# Substitutions in a minibinder against a PqqD family protein

The target is a PqqD family protein from Pseudomonadota.

Target sequence: MPEEKLQRSKDLLGAAVGEEFLMMSIEKGSYFSLNSVGARIWELLENPLTVGELVIRLAEEYDVSPDTCRNEVETFLTALRERGMLN

Starting binder sequence: PPRRRSSRRPDSLDPEVYENPIDLRNLSDEEIEAEVERQAEEERREYGPRVPLHPEEAVELIREARRLLA

Modelled complex:
């Protein structure tokens, strides 16, 4: 069954800087930065994905167990939601 | 030779997001750079050396955002 897709807020203007990513909220004027792994997650979410799809892709790219990957991804996504970065 | 970027991080991703909640839209370029630097320094003290520090790039991003809002 399809799960809810994660979707990036359209209120953000961003640019890659090296492996990291910088963003600004257009409505609030606040600034965000993502480390390299956070930036990769953000890049993957250019198209909406479920958490499961995101975890599968990250586990293919990084030397991490699926359980650790899911836990860290979910913690990170909660942080993004709290900051209004996901719909 | 370059490999997967995570090969040096045993069983960890460690994705991080950092926020400066201050409204930067009406600050001068110099004020923006100083505020980004100040917050990066505070976060580095609290969370360690993994805090991104990009004040010049933050200024450029905010300039671009101002153009879109004007």
């Amino acid at each position: 069954m399809p799960e809810e897709k994660l979707q990036r807020s359209k209120d953000l203007l961003g640019a890659a800087v090296g492996e990291e990513f910088l963003m600004m909220s257009i409505e609030k004027g606040s600034y965000f930065s993502l480390n390299s792994v956070g930036a990769r997650i953000w890049e993957l979410l250019e198209n909406p994905l479920t958490v499961g799809e995101l975890v599968i892709r990250l586990a293919e790219e990084y030397d991490v167990s699926p359980d650790t990957c899911r836990n860290e991804v979910e913690t990170f996504l909660t942080a993004l939601r709290e900051r209004g970065m996901l719909n | 030779p370059p490999r997967r970027r995570s090969s040096r991080r045993p069983d960890s991703l460690d994705p991080e997001v950092y926020e400066n909640p201050i409204d930067l839209r009406n600050l001068s370029d110099e004020e923006i750079e100083a505020e980004v630097e100040r917050q990066a320094e505070e976060e580095r003290r609290e969370y360690g050396p993994r805090v991104p520090l990009h004040p010049e790039e933050a200024v450029e991003l905010i300039r671009e955002a101002r153009r879109l809002l004007a």

Every structure and binding outcome here is a computed prediction, untested by experiment.

## S6R+N20Y

Problem: Binder Ser6 grazes target Tyr62, while Asn20 pairs backbones with target Tyr31 and packs against it. True or false: S6R+N20Y is predicted to bind less tightly than its parent, the starting design.

Solution: False; predicted binding is roughly equal. Tyr20 keeps the pairing and adds target Phe32 and Ser33, while Arg6 only brushes target Asp63. Hydrogen bonds lost elsewhere may offset this. As with every tie, the parent stays.

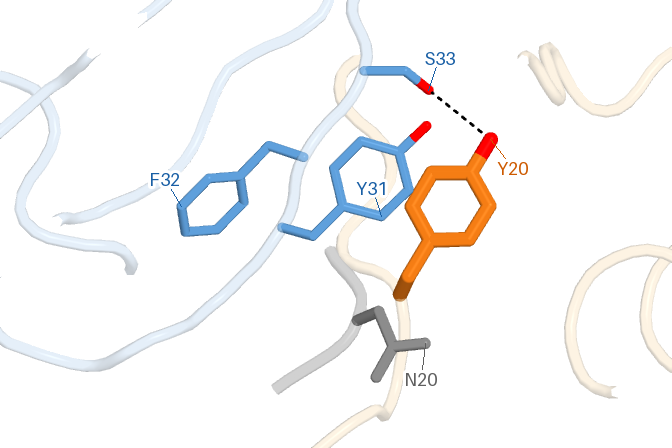
N20Y beside target Tyr31, Phe32 and Ser33, with the old side chain gray, the new orange and the target blue. These views use one predicted model apiece and draw its polar contacts as dashes; the description keeps to bonds found in a majority of the models.

## E64D+A65Q

Problem: In the binder's second helix, Glu64 touches target Leu13 and Ala65 touches target Met24. Is this mutant likely to gain or lose affinity?

Solution: Likely neither. The shorter Asp64 nearly leaves target Leu13 while Gln65 reaches it, possibly an even trade.

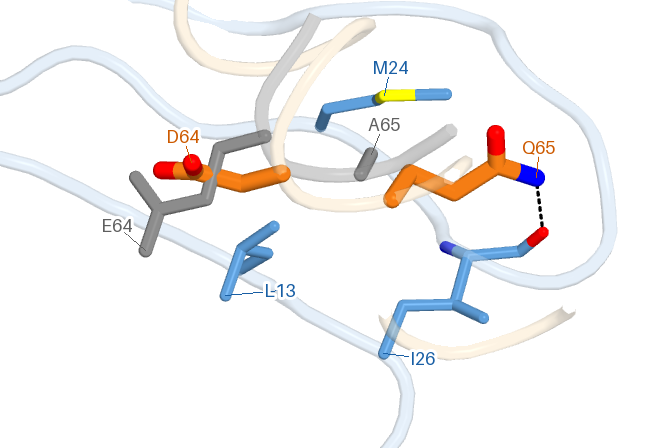
E64D+A65Q near target Leu13, Met24 and Ile26.

## E57W

Problem: In the same helix, binder Glu57 rests on target Val17 and Leu22. Keep or toss E57W?

Solution: Either; predicted binding is unaffected. Tryptophan meets the same two residues, so its extra bulk apparently finds little to grip.

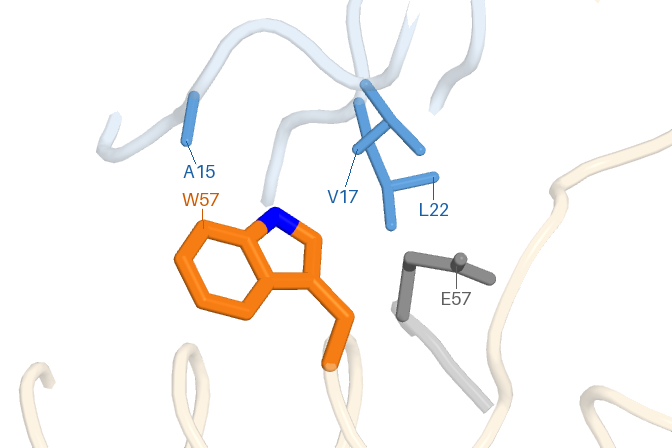
E57W near target Ala15, Val17 and Leu22.

## L69M

Problem: Binder Leu69, at that helix's end, contacts target Ile26. True or false: L69M weakens predicted binding.

Solution: False; it is about level. Methionine keeps the contact, suggesting either hydrophobic side chain serves.

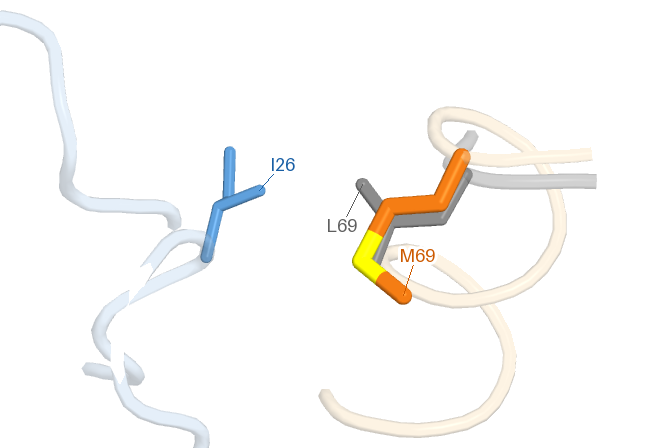
L69M beside target Ile26.

## S12A

Problem: Binder loop residue Ser12 skims target Asp63, Val64, Thr68 and Glu72. Should we expect S12A to gain or lose affinity?

Solution: Neither; predicted affinity holds. Alanine still skims the last three, so the hydroxyl seems dispensable in this parent.

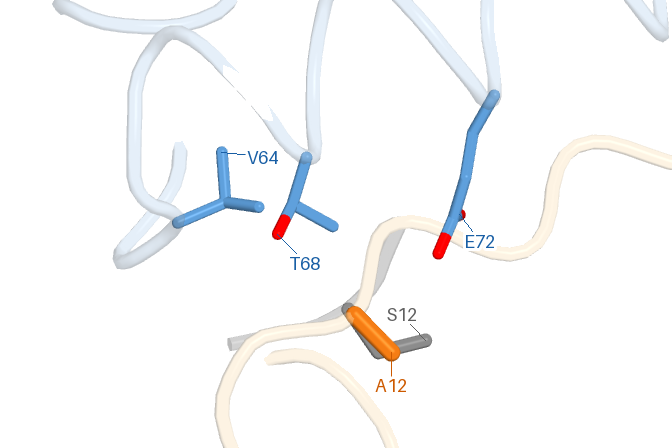
S12A near target Val64, Thr68 and Glu72.

## H54F

Problem: Binder loop residue His54 packs against target Val17 and Leu22 and hydrogen-bonds to target Glu20. Keep or toss H54F?

Solution: Either; modelled binding barely moves. Phenylalanine loses the hydrogen bond but lies against all three, so ring packing may suffice.

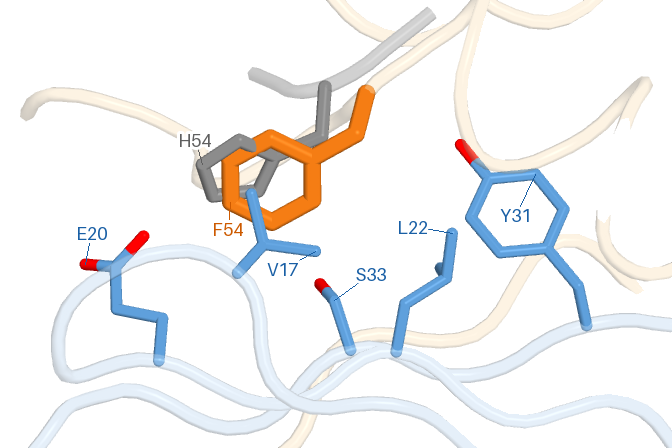
H54F among target Val17, Glu20, Leu22, Tyr31 and Ser33.

## D14N+L68F

Problem: Binder Asp14 hydrogen-bonds through its loop backbone to target Asn35 and Glu72, and helical Leu68 touches target Leu13. True or false: this mutant is predicted to bind less tightly.

Solution: False; the prediction is much the same. Asn14 preserves the backbone bonds. Phe68 finds no lasting partner, hinting that the old contact matters little.

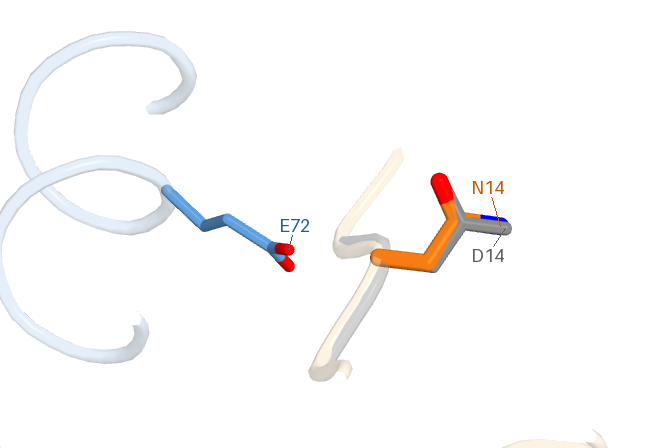
D14N beside target Glu72.

## E19R+L61M

Problem: Binder strand residue Glu19 packs against target Phe32 and forms a salt bridge with target Arg83. Helical Leu61 nestles among target Leu13, Gly14, Leu22, Met23 and Met24. Is affinity likely to rise or fall?

Solution: Likely to fall, and the parent stays. The mutant's placement is too uncertain to read contacts from. Arg19 might repel target Arg83, or Met61 might fit poorly; we cannot separate them.

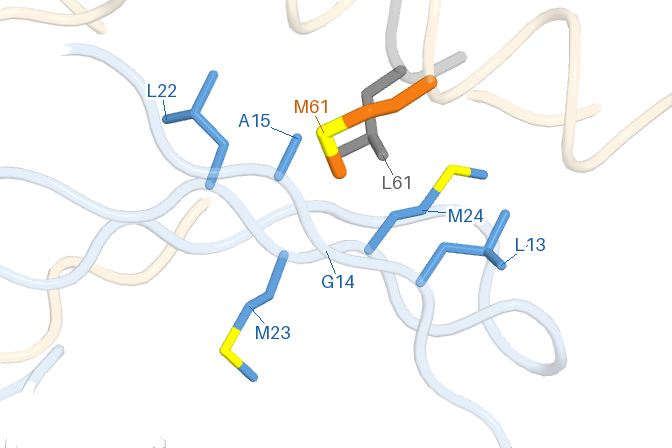
L61M among target Leu13, Gly14, Ala15, Leu22, Met23 and Met24.

## Q39H

Problem: Gln39, in the binder's first helix, has no persistent target contact. Keep or toss Q39H?

Solution: Keep; predicted binding improves, and this mutant becomes the parent. His39 also stays clear of the target, so the contacts do not explain the gain.

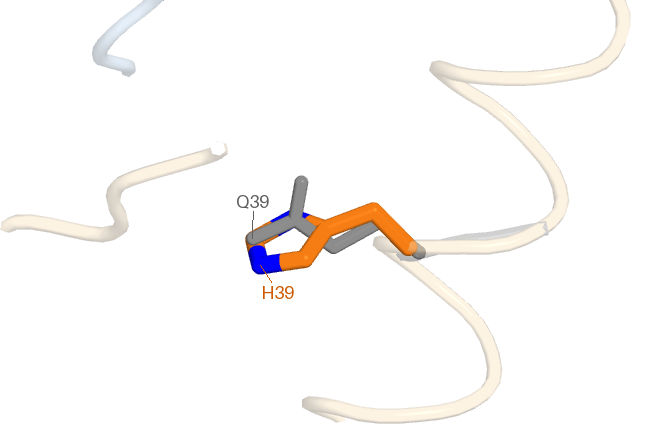
Q39H, with no target residue close enough to draw.

## E19Q

Problem: Recall that binder Glu19 touches target Phe32 and pairs its charge with target Arg83. True or false: E19Q binds less tightly in the model.

Solution: True; predicted binding weakens, so we discard it. Gln19 touches both residues but loses the salt bridge. With the shape nearly unchanged, the negative charge is probably what matters, which also fits E19R+L61M.

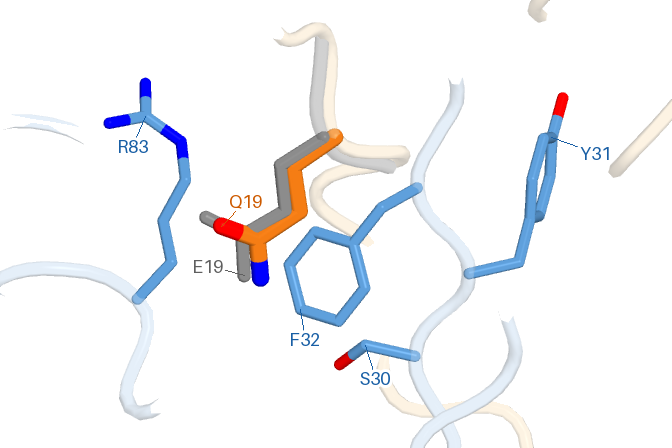
E19Q near target Ser30, Tyr31, Phe32 and Arg83.

## D11N

Problem: Binder loop residue Asp11 hydrogen-bonds to target Ser65 and Thr68. Is D11N likely to gain or lose affinity?

Solution: Likely neither. Asparagine keeps those bonds, touches target Val64 and pairs backbones with target Asp63. This charge, unlike that of binder Glu19, appears unnecessary.

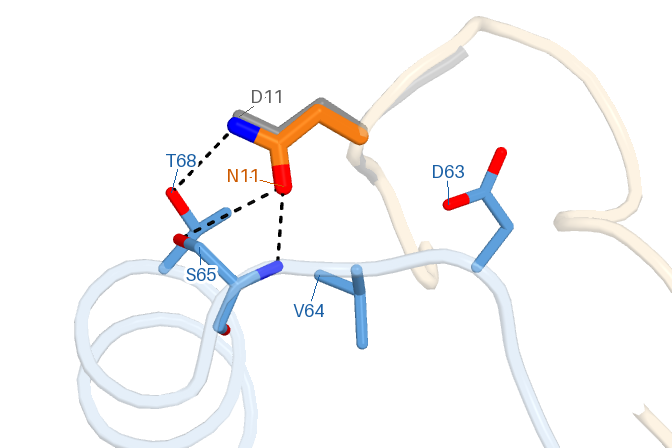
D11N beside target Asp63, Val64, Ser65 and Thr68.

## H54Q+E64L

Problem: Binder His54 contacts target Val17, Glu20 and Leu22, and Glu64 leans on target Leu13. Keep or toss this mutant?

Solution: Toss; predicted binding is far worse. Leu64 retains its partner, but Gln54 only grazes target Val17 and Gly18, and binder Val36 leaves target Tyr31. Since Phe54 is tolerated, losing the ring is a plausible cause, though neither substitution is tested alone.

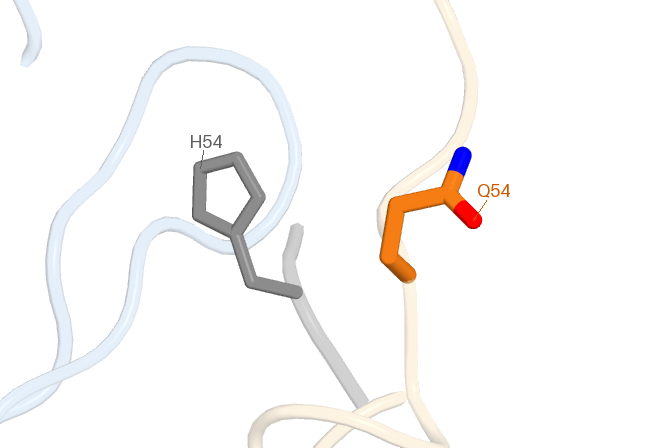
H54Q, with the old binder overlaid on the new pose and no target residue close enough to draw.

## L68M

Problem: Binder Leu68 sits against target Leu13. True or false: L68M lowers predicted affinity.

Solution: False; it is about equal. Methionine keeps that contact and adds target Ile26, perhaps too peripheral an addition to count.

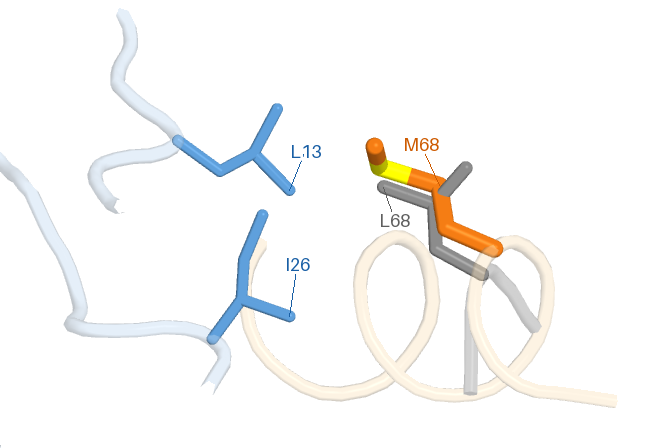
L68M beside target Leu13 and Ile26.

## A65V

Problem: Binder Ala65 faces target Met24. Do you expect A65V to gain or lose affinity?

Solution: Neither; affinity probably holds. Valine also reaches target Leu13 and Ile26, but binder Leu68 loses target Leu13, so packing may simply be redistributed.

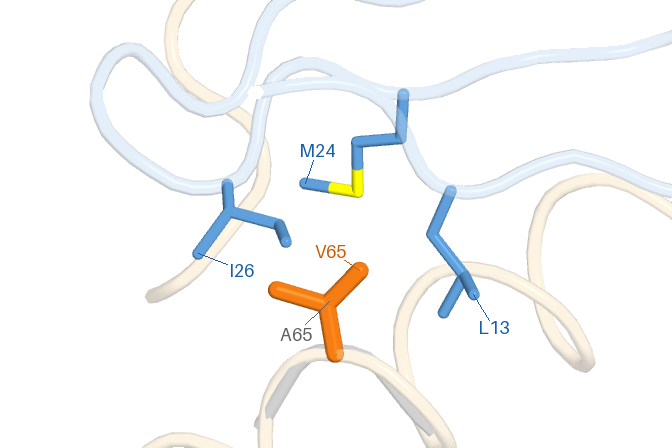
A65V against target Leu13, Met24 and Ile26.

## R5W

Problem: Arg5, in the binder's N-terminal loop, only brushes target Glu61 and Tyr62. Keep or toss R5W?

Solution: Either; predicted binding is about unchanged, so the parent stands. Tryptophan settles among target Val37, Leu58, Tyr62, Val64, Cys69, Glu72 and Val73. However, binder Asp11 loses its hydrogen bonds to target Ser65 and Thr68, which may cancel the benefit.

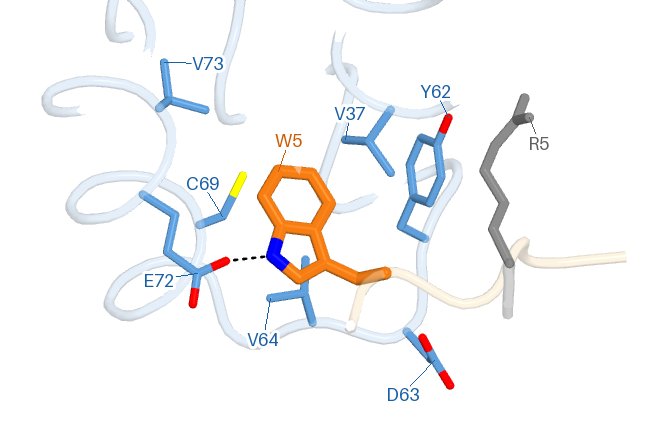
R5W among target Val37, Tyr62, Asp63, Val64, Cys69, Glu72 and Val73, with the old binder overlaid on the new pose.

## E16Q+L68I

Problem: Binder loop residue Glu16 packs against target Asn35 and bonds to it through the backbone; Leu68 touches target Leu13. True or false: this mutant is predicted to bind less tightly.

Solution: False; it is predicted to bind more tightly and becomes the parent, retaining His39. Both positions keep their contacts, and binder Ser12 gains a hydrogen bond to target Glu72. Shedding a negative charge may suit this acidic target, but neither substitution can be credited alone.

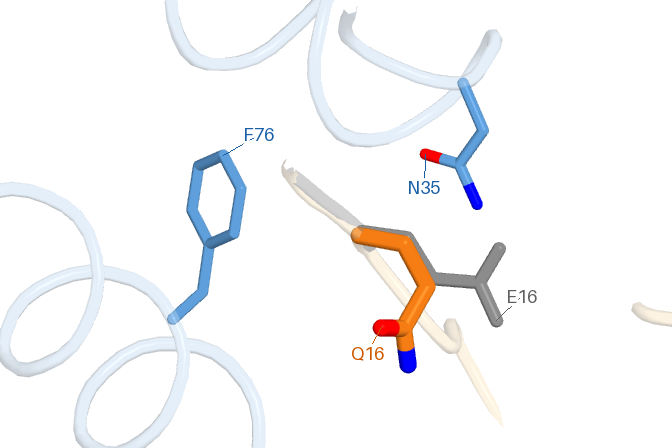
E16Q near target Asn35 and Phe76.

## Q16R

Problem: Binder Gln16 holds target Asn35 through packing and backbone hydrogen bonds. Is Q16R likely to gain or lose affinity?

Solution: Likely to gain, by a large margin, and we keep it. Arginine preserves those contacts, while binder Val17 adds target Ala79 and binder Arg25 regains target Met24. Arg16 forms no salt bridge, but longer-range attraction to the negatively charged target would fit the progression from glutamate through glutamine to arginine.

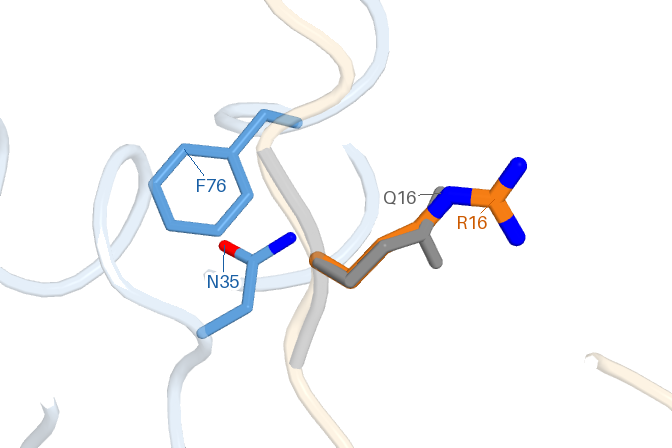
Q16R near target Asn35 and Phe76.

## What the target wants

The best design carries E16R+Q39H+L68I. It has a confidently modelled interface and is predicted to bind far better than the start.

Final binder sequence: PPRRRSSRRPDSLDPRVYENPIDLRNLSDEEIEAEVERHAEEERREYGPRVPLHPEEAVELIREARRILA

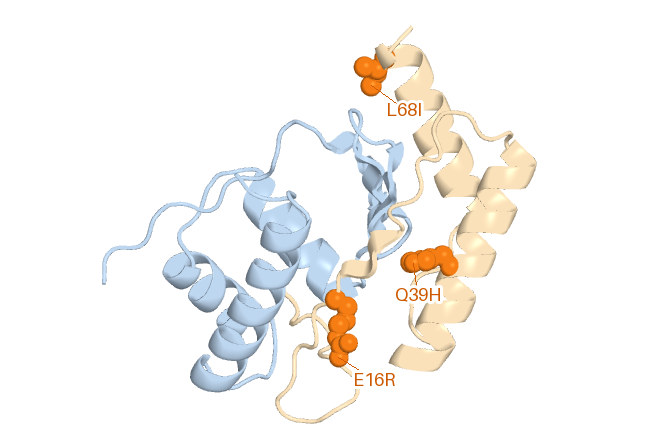
The final complex, with the target pale blue, the binder pale orange and side chains that differ from the start as orange spheres.

The predictions favor a binder strand whose backbone pairs with target Tyr31 and Ser33, flanked by hydrophobic anchors. Binder Leu13 and Pro15 pack around target Val37, binder Val17 against target Leu34, Phe76 and Leu80, and binder Leu61 against the target's Leu22 to Met24 stretch. These anchors are inferred from contacts, as none is changed alone.

On the binder, the predictions also favor arginine at 16, glutamate at 19 facing target Arg83, and probably a ring at 54. His39 helps for unclear reasons, and Ile68 arrives only in combination. Extra bulk at 5, 57 or 65 brings no predicted gain. Avoid removing the negative charge at 19, or pairing a ringless 54 with leucine at 64.